Q: The target is a polymorphic toxin type 30 domain-containing protein from Bacillota.

Target sequence: MEILIRGTTVDDIISRVPAYAERRELIPVKGKVEAGFEYKWIQNEETWRVRVHGPDPTAIGSNARNNWIVRVQKGKKSLDSNGNWHTGGIYKKESPYYSEEIINDTHIPIQALRRII

Starting antibody Fv, with heavy (HC) and light (LC) chains each numbered sequentially: VH: EVQLQESGPSLVKPSQTLSLTCSVTGDPIRVYGISWIRKFPGNKLEYMGYIEYGGSTYYHPSLKSRISITRDTSKNQYYLQLNSVTTEDTATYYCASTNEGVWGAGTTVTVSS VL: DIVLTQSPATLSVTPGDSVSLSCRASQSVDDGLHWYQQKSHESPRLLIKYASESVSGIPSRFSGSGSGTDFTLSINSVETEDFGMYFCQQGYDDPPTFGGGTKLEIK

A: All structures and binding changes here are computed predictions, not measurements.

Q: Is HC Ser35→Tyr a gain-of-affinity substitution?

A: No, predicted affinity falls sharply. In CDR-H1, Ser35 hydrogen-bonds to the backbone of Ile117, the last residue of the target sequence. The mutant cannot be placed reliably on the target, so its contacts are unknown, but a tyrosine ring may be too bulky for this spot.

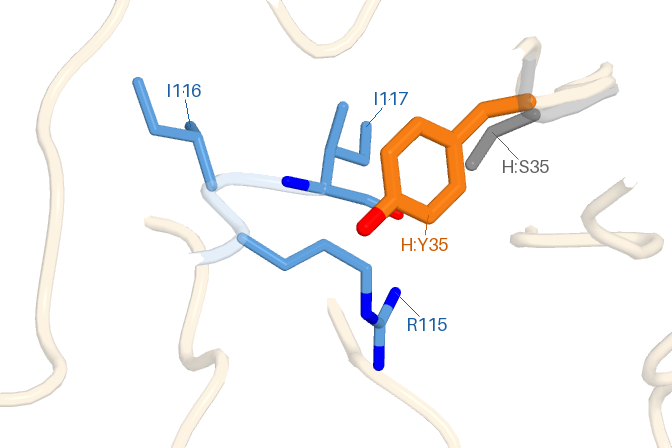
HC Ser35→Tyr overlaid on the baseline pose near target Arg115, Ile116 and Ile117, with the old side chain gray, the new one orange and the target blue. Dashes in these pictures mark polar contacts in a single prediction; some don't hold up in repeat predictions, and the text doesn't count them.

Q: Evaluate the effect of HC Ile29→Thr on affinity.

A: Predicted affinity decreases. This CDR-H1 isoleucine rests against target Tyr39, while its backbone hydrogen-bonds to target Arg23 and Tyr39. No dependable binding mode emerges for the mutant. Threonine, shorter and more polar, plausibly offers too little surface for packing.

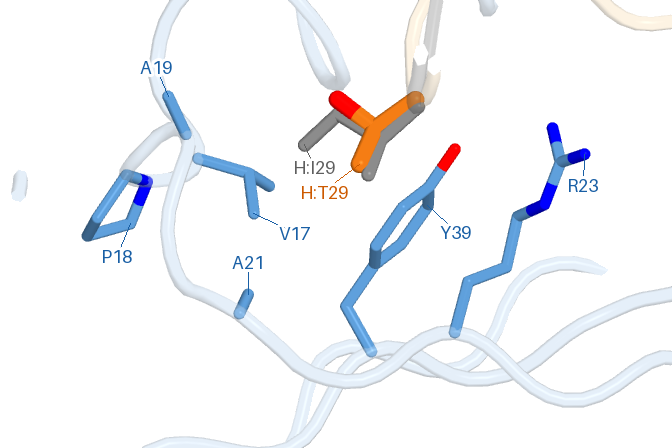
HC Ile29→Thr overlaid on the baseline pose near target Pro18, Arg23 and Tyr39.

Q: Classify HC Tyr53→Thr with LC Gly91→Phe as affinity-enhancing, affinity-reducing or neutral.

A: Neutral in the prediction, so neither is kept. In CDR-H2, Thr53 trades ring packing against target Glu25, Ala35 and Leu113 for a hydrogen bond to Glu25. In CDR-L3, Phe91 lies against target Arg115 and Ile116, which glycine hardly reaches. HC Tyr47 and Tyr50 gain hydrogen bonds to target Arg115, but LC Asp31 and Asp94 lose their salt bridges, and LC Lys49 nears the like-charged target Arg114. Gains and losses may cancel.

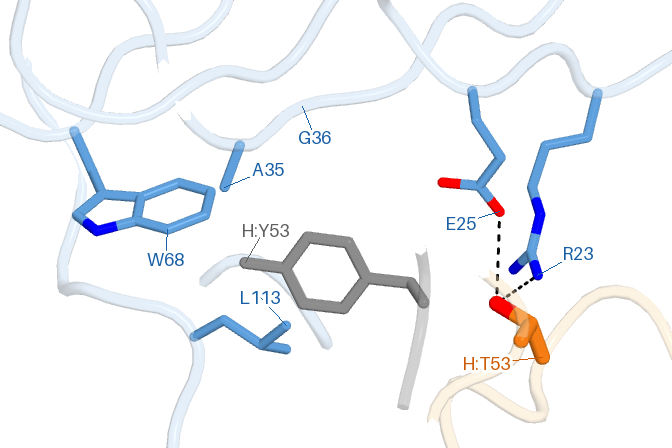
HC Tyr53→Thr beside target Arg23, Glu25, Ala35 and Leu113.

Q: Does HC Arg30→Gln with HC Ser97→Asn gain affinity?

A: No, the pair reduces modelled affinity. Arg30 in CDR-H1 contacts target Ser15, and Ser97 in CDR-H3 just grazes target Ile117. The mutant's placement is uncertain, and neither substitution can be blamed alone.

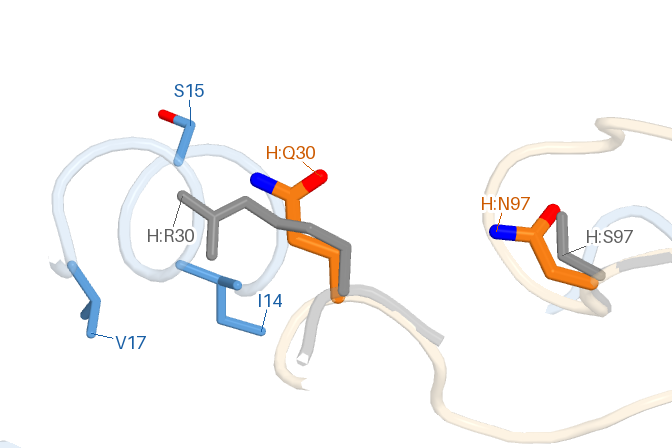
HC Arg30→Gln and Ser97→Asn overlaid on the baseline pose, with target Ile14, Ser15 and Val17.

Q: How does HC Ile29→Arg with LC Pro96→Asn affect affinity?

A: There is no discernible predicted effect, and the baseline stays. Arg29 retains the contacts with target Arg23 and Tyr39, adding packing against target Ile14 and a hydrogen bond to the target Pro18 backbone. In CDR-L3, Asn96, like proline, only skims the target's tail. HC Tyr47 gains a hydrogen bond to target Arg115, yet the extra contacts bring no net benefit.

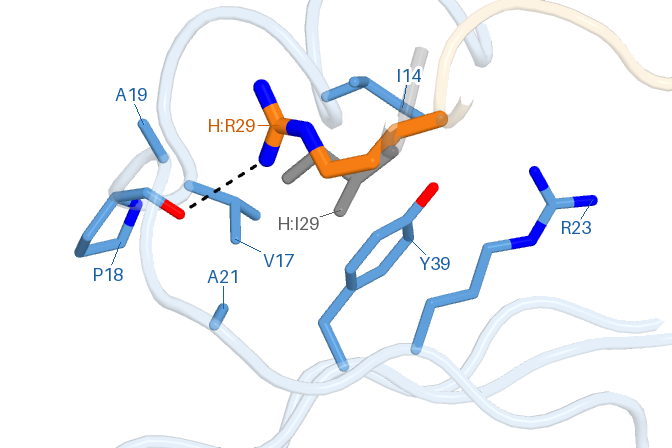
HC Ile29→Arg among target Ile14, Pro18, Arg23 and Tyr39.

Q: How would you classify LC Tyr50→Thr?

A: Affinity-reducing, by prediction. This CDR-L2 ring lies against target Arg114 and Ile116. The mutant has no trustworthy pose, but threonine is probably too small to cover both side chains.

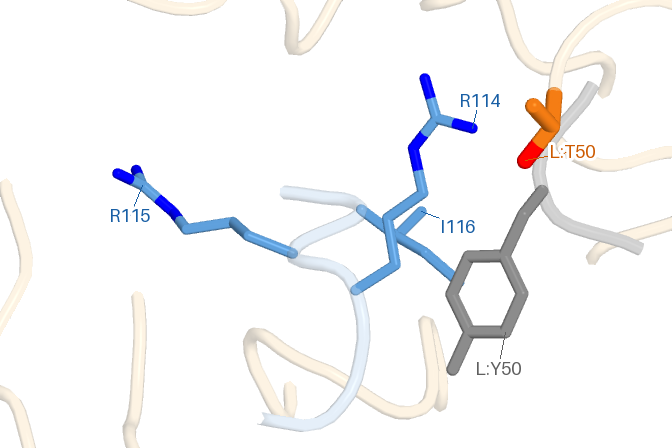
LC Tyr50→Thr beside target Arg114, Arg115 and Ile116.

Q: Is HC Thr98→Ser a gain-of-affinity substitution?

A: No, computed affinity is essentially unchanged, so threonine stays. Both residues pair their CDR-H3 backbone with that of target Ile116 and Ile117, and both contact target Arg115. Serine loses the packing against Ile117, while HC Tyr50 gains a hydrogen bond to Arg115. Threonine's methyl group seems dispensable.

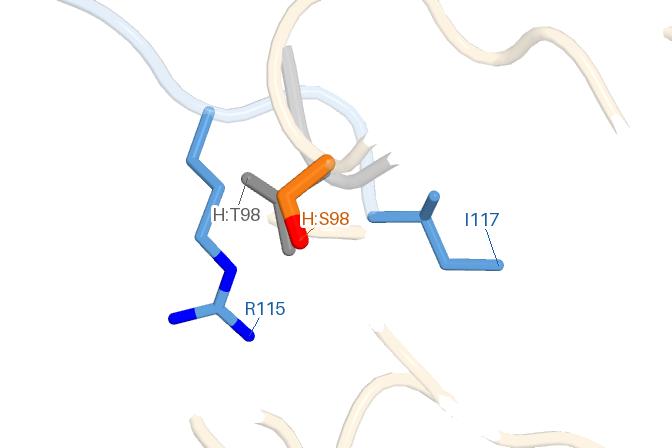
HC Thr98→Ser beside target Arg115 and Ile117.

Q: Evaluate the effect of HC Tyr50→Phe.

A: No discernible change is predicted, and tyrosine stays. Either ring at this CDR-H2 position leans on target Arg115, suggesting that the hydroxyl adds little. Elsewhere, HC Tyr32 gains a hydrogen bond to target Asp11.

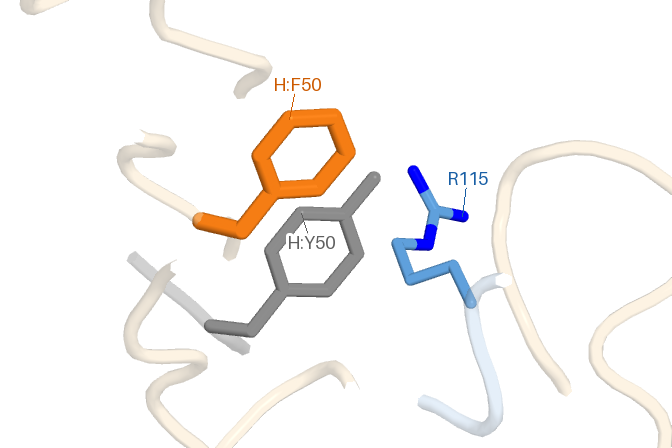
HC Tyr50→Phe beside target Arg115.

Q: Classify HC Ile29→Arg on its own.

A: Affinity-enhancing in the prediction, and it becomes the baseline. In place of isoleucine's contacts with target Arg23 and Tyr39, arginine packs against target Ile14 and hydrogen-bonds to the target backbone at Ile14 and Val17. Its long side chain, tipped with donors, seems suited to reaching those carbonyls. HC Arg30 gains a salt bridge and HC Tyr32 a hydrogen bond to target Asp11, although HC Val31 loses its backbone bond to target Arg23. LC Pro96→Asn may have offset the benefit earlier.

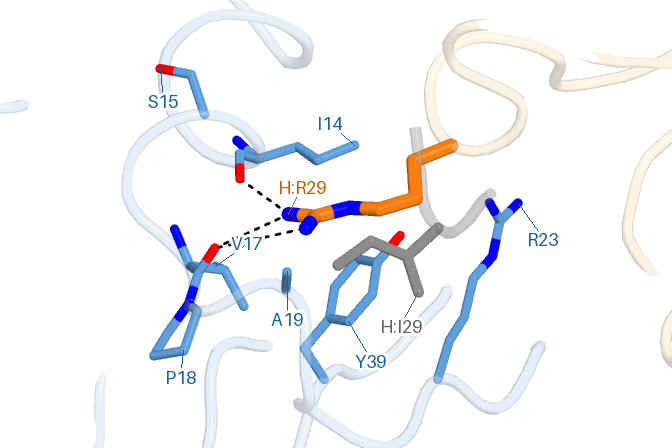
HC Ile29→Arg among target Ile14, Val17, Arg23 and Tyr39.

Q: Is HC Tyr53→Ser a gain-of-affinity substitution?

A: Yes, predicted affinity improves, and it joins HC Arg29 in the baseline. Ring packing against target Glu25, Ala35, Gly36 and Leu113 gives way to hydrogen bonds with target Arg23 and Glu25, and HC Tyr32 now also meets Arg23. A small hydroxyl side chain appears to suit this charged pair. Threonine bonds only to Glu25 in the earlier double mutant, where its own effect cannot be separated.

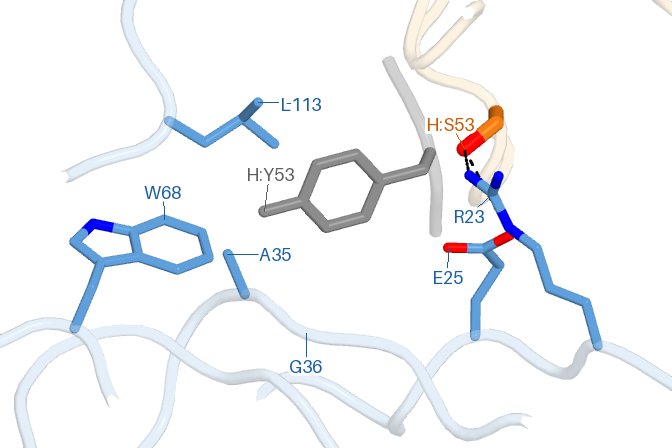
HC Tyr53→Ser beside target Arg23, Glu25, Ala35 and Leu113.

Q: What does HC Thr98→Ile do to affinity?

A: Modelled affinity decreases. Isoleucine preserves the backbone pairing and the packing against target Arg115 and Ile117. However, neighbouring HC Asn99 loses its contact with target Leu113 and its hydrogen bond to the target Arg114 backbone, so the larger, nonpolar side chain may shift the loop.

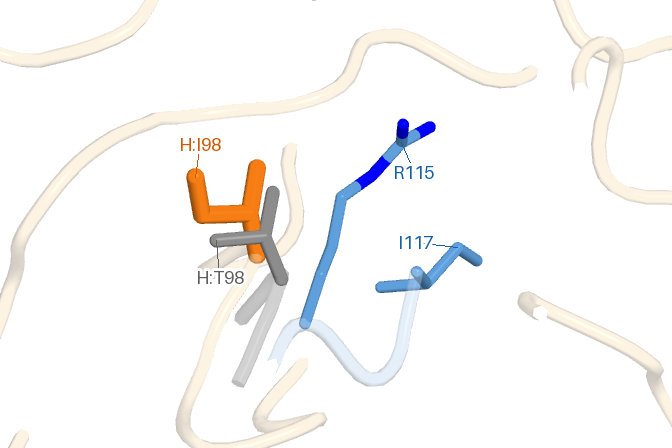
HC Thr98→Ile beside target Arg115 and Ile117.

Q: Classify the HC Tyr32→Leu mutant.

A: It is predicted to be affinity-reducing. This CDR-H1 tyrosine spans target Val10, Ile14, Arg23, Phe37 and Leu113 and hydrogen-bonds to target Asp11. Leucine keeps only Ile14, Phe37 and Leu113. HC Ser53 also loses its bond to target Arg23, and HC Arg29 rearranges its contacts. This hydrophobic patch with a polar rim appears to favor a broad ring bearing a hydroxyl.

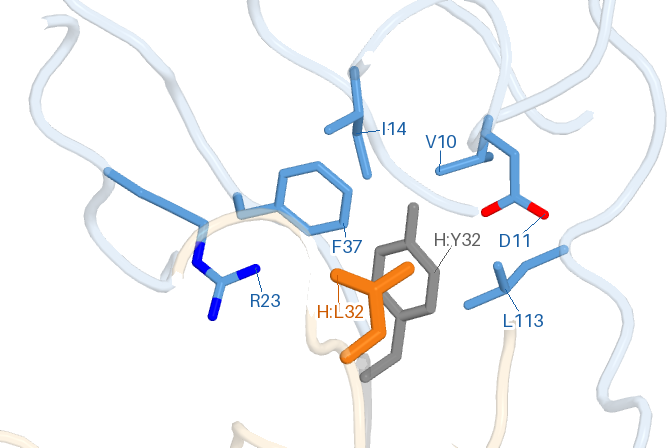
HC Tyr32→Leu among target Val10, Asp11, Ile14, Arg23, Phe37 and Leu113.

Q: Does HC Thr98→Val gain affinity?

A: No, computed affinity drops. Valine keeps threonine's contacts, but HC Asn99 again loses its hold on target Leu113 and Arg114. Since valine is about threonine's size, the missing hydroxyl is a likelier cause than bulk, which also fits serine being tolerated.

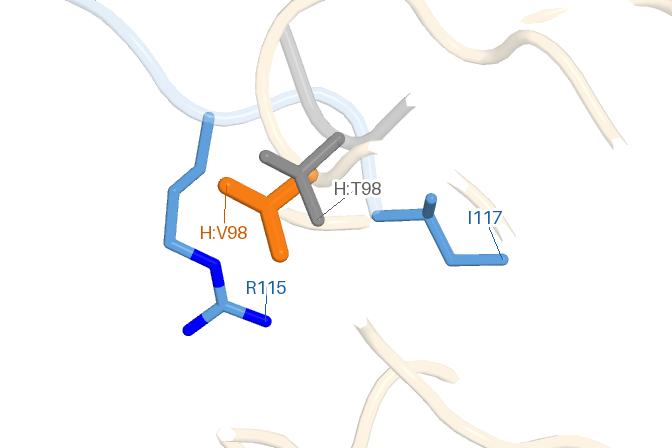
HC Thr98→Val beside target Arg115 and Ile117.

Q: Evaluate the effect of HC Thr98→Trp.

A: Affinity is expected to decrease. The backbone pairing survives, but the side chain packs against target Leu113 and Arg115 instead of Arg115 and Ile117. LC Pro96 gains contact with Arg115, while HC Asn99 loses its bond to the target Arg114 backbone. All three replacements lacking a hydroxyl share that loss, hinting at altered loop geometry.

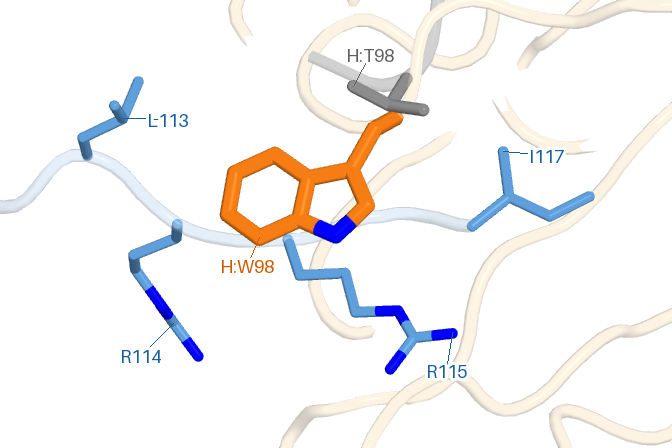
HC Thr98→Trp among target Leu113, Arg114, Arg115 and Ile117.

Q: Is HC Gly54→Ser with HC Asn99→Glu enhancing, reducing or neutral?

A: Affinity-enhancing by prediction, and both enter the baseline. In CDR-H2, glycine scarcely meets target Glu25, whereas serine packs against it and target Pro28, and HC Ser53 gains packing against Glu25 too. In CDR-H3, Glu99 gives up asparagine's hydrogen bond but lies along target Leu113, Arg114 and Arg115. Its negative charge may complement those arginines, although no salt bridge appears. Either substitution, or both, could be responsible.

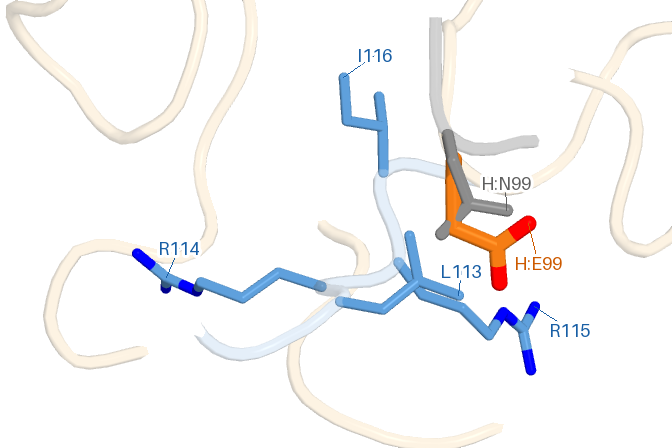
HC Asn99→Glu beside target Leu113, Arg114, Arg115 and Ile116.

Q: Is HC Tyr50→Met a gain-of-affinity substitution?

A: No, predicted affinity is about the same, and tyrosine stays. In this baseline it both packs against and hydrogen-bonds to target Arg115, which methionine merely brushes. The contacts do not explain why that costs so little, but the result agrees with the tolerance for phenylalanine.

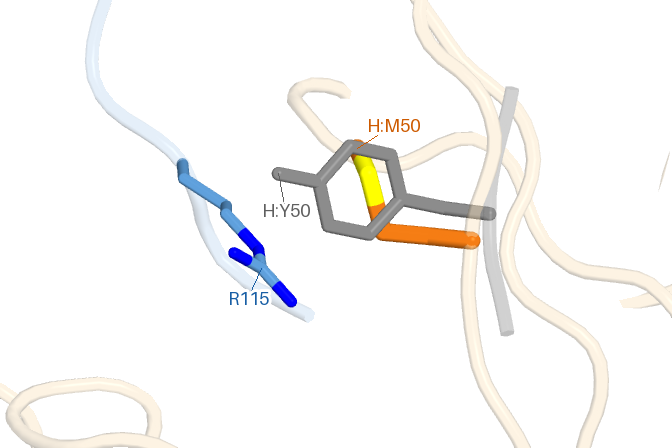
HC Tyr50→Met beside target Arg115.

Q: Evaluate the effect of HC Arg30→Asp.

A: Predicted affinity decreases greatly. Arginine packs against target Asp11 and forms a salt bridge with it. The mutant yields no reliable complex, but reversing the charge would remove that bridge and probably set two repelling carboxylates close together.

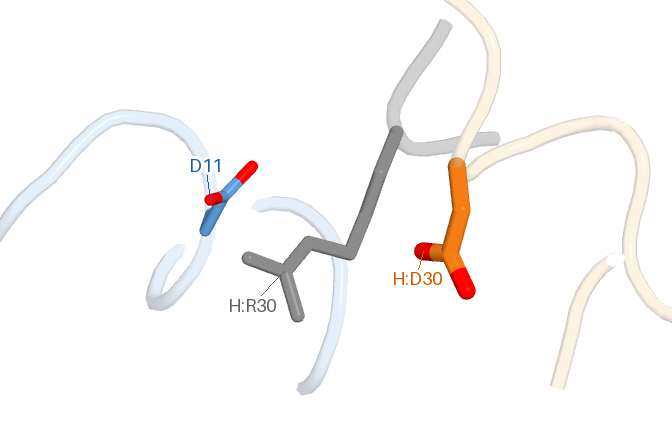
HC Arg30→Asp with target Asp11.

Q: Which design is best overall?

A: The one carrying HC Ile29→Arg, Tyr53→Ser, Gly54→Ser and Asn99→Glu, with LC unchanged. It is predicted to bind far better than the start, with moderate confidence in the modelled interface.

Its sequence: VH: EVQLQESGPSLVKPSQTLSLTCSVTGDPRRVYGISWIRKFPGNKLEYMGYIESSGSTYYHPSLKSRISITRDTSKNQYYLQLNSVTTEDTATYYCASTEEGVWGAGTTVTVSS VL: DIVLTQSPATLSVTPGDSVSLSCRASQSVDDGLHWYQQKSHESPRLLIKYASESVSGIPSRFSGSGSGTDFTLSINSVETEDFGMYFCQQGYDDPPTFGGGTKLEIK

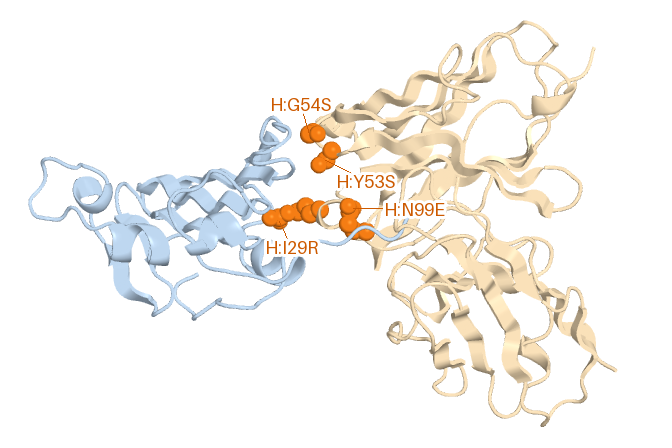
The final complex, with the target pale blue, the binder pale orange and the substituted side chains as orange spheres.

Q: What does this target want from a binder?

A: The predictions favor a close grip on its tail. HC Ile37, Tyr47 and Trp103 and LC Phe98 surround target Ile117, while HC Ser35 and Thr98 and LC His34 and Gln89 hydrogen-bond to the tail's backbone. Small hydroxyl side chains suit HC 35 and 98, and an aromatic ring suits LC 50, whereas HC 50 is more permissive. LC Asp31 and Asp94 pair with target Arg114 and Arg115.

On the adjoining surface, they favor arginine at HC 29 to reach the target backbone, arginine at HC 30 opposite target Asp11, tyrosine at HC 32 across the hydrophobic patch, and serine at HC 53 by target Arg23 and Glu25. HC Ser54 and Glu99 are supported only as a pair.

They argue most strongly against a bulky ring at HC 35 and a negative charge at HC 30. They also disfavor hydrophobic replacements at HC 98, leucine at HC 32, and threonine at HC 29 or LC 50.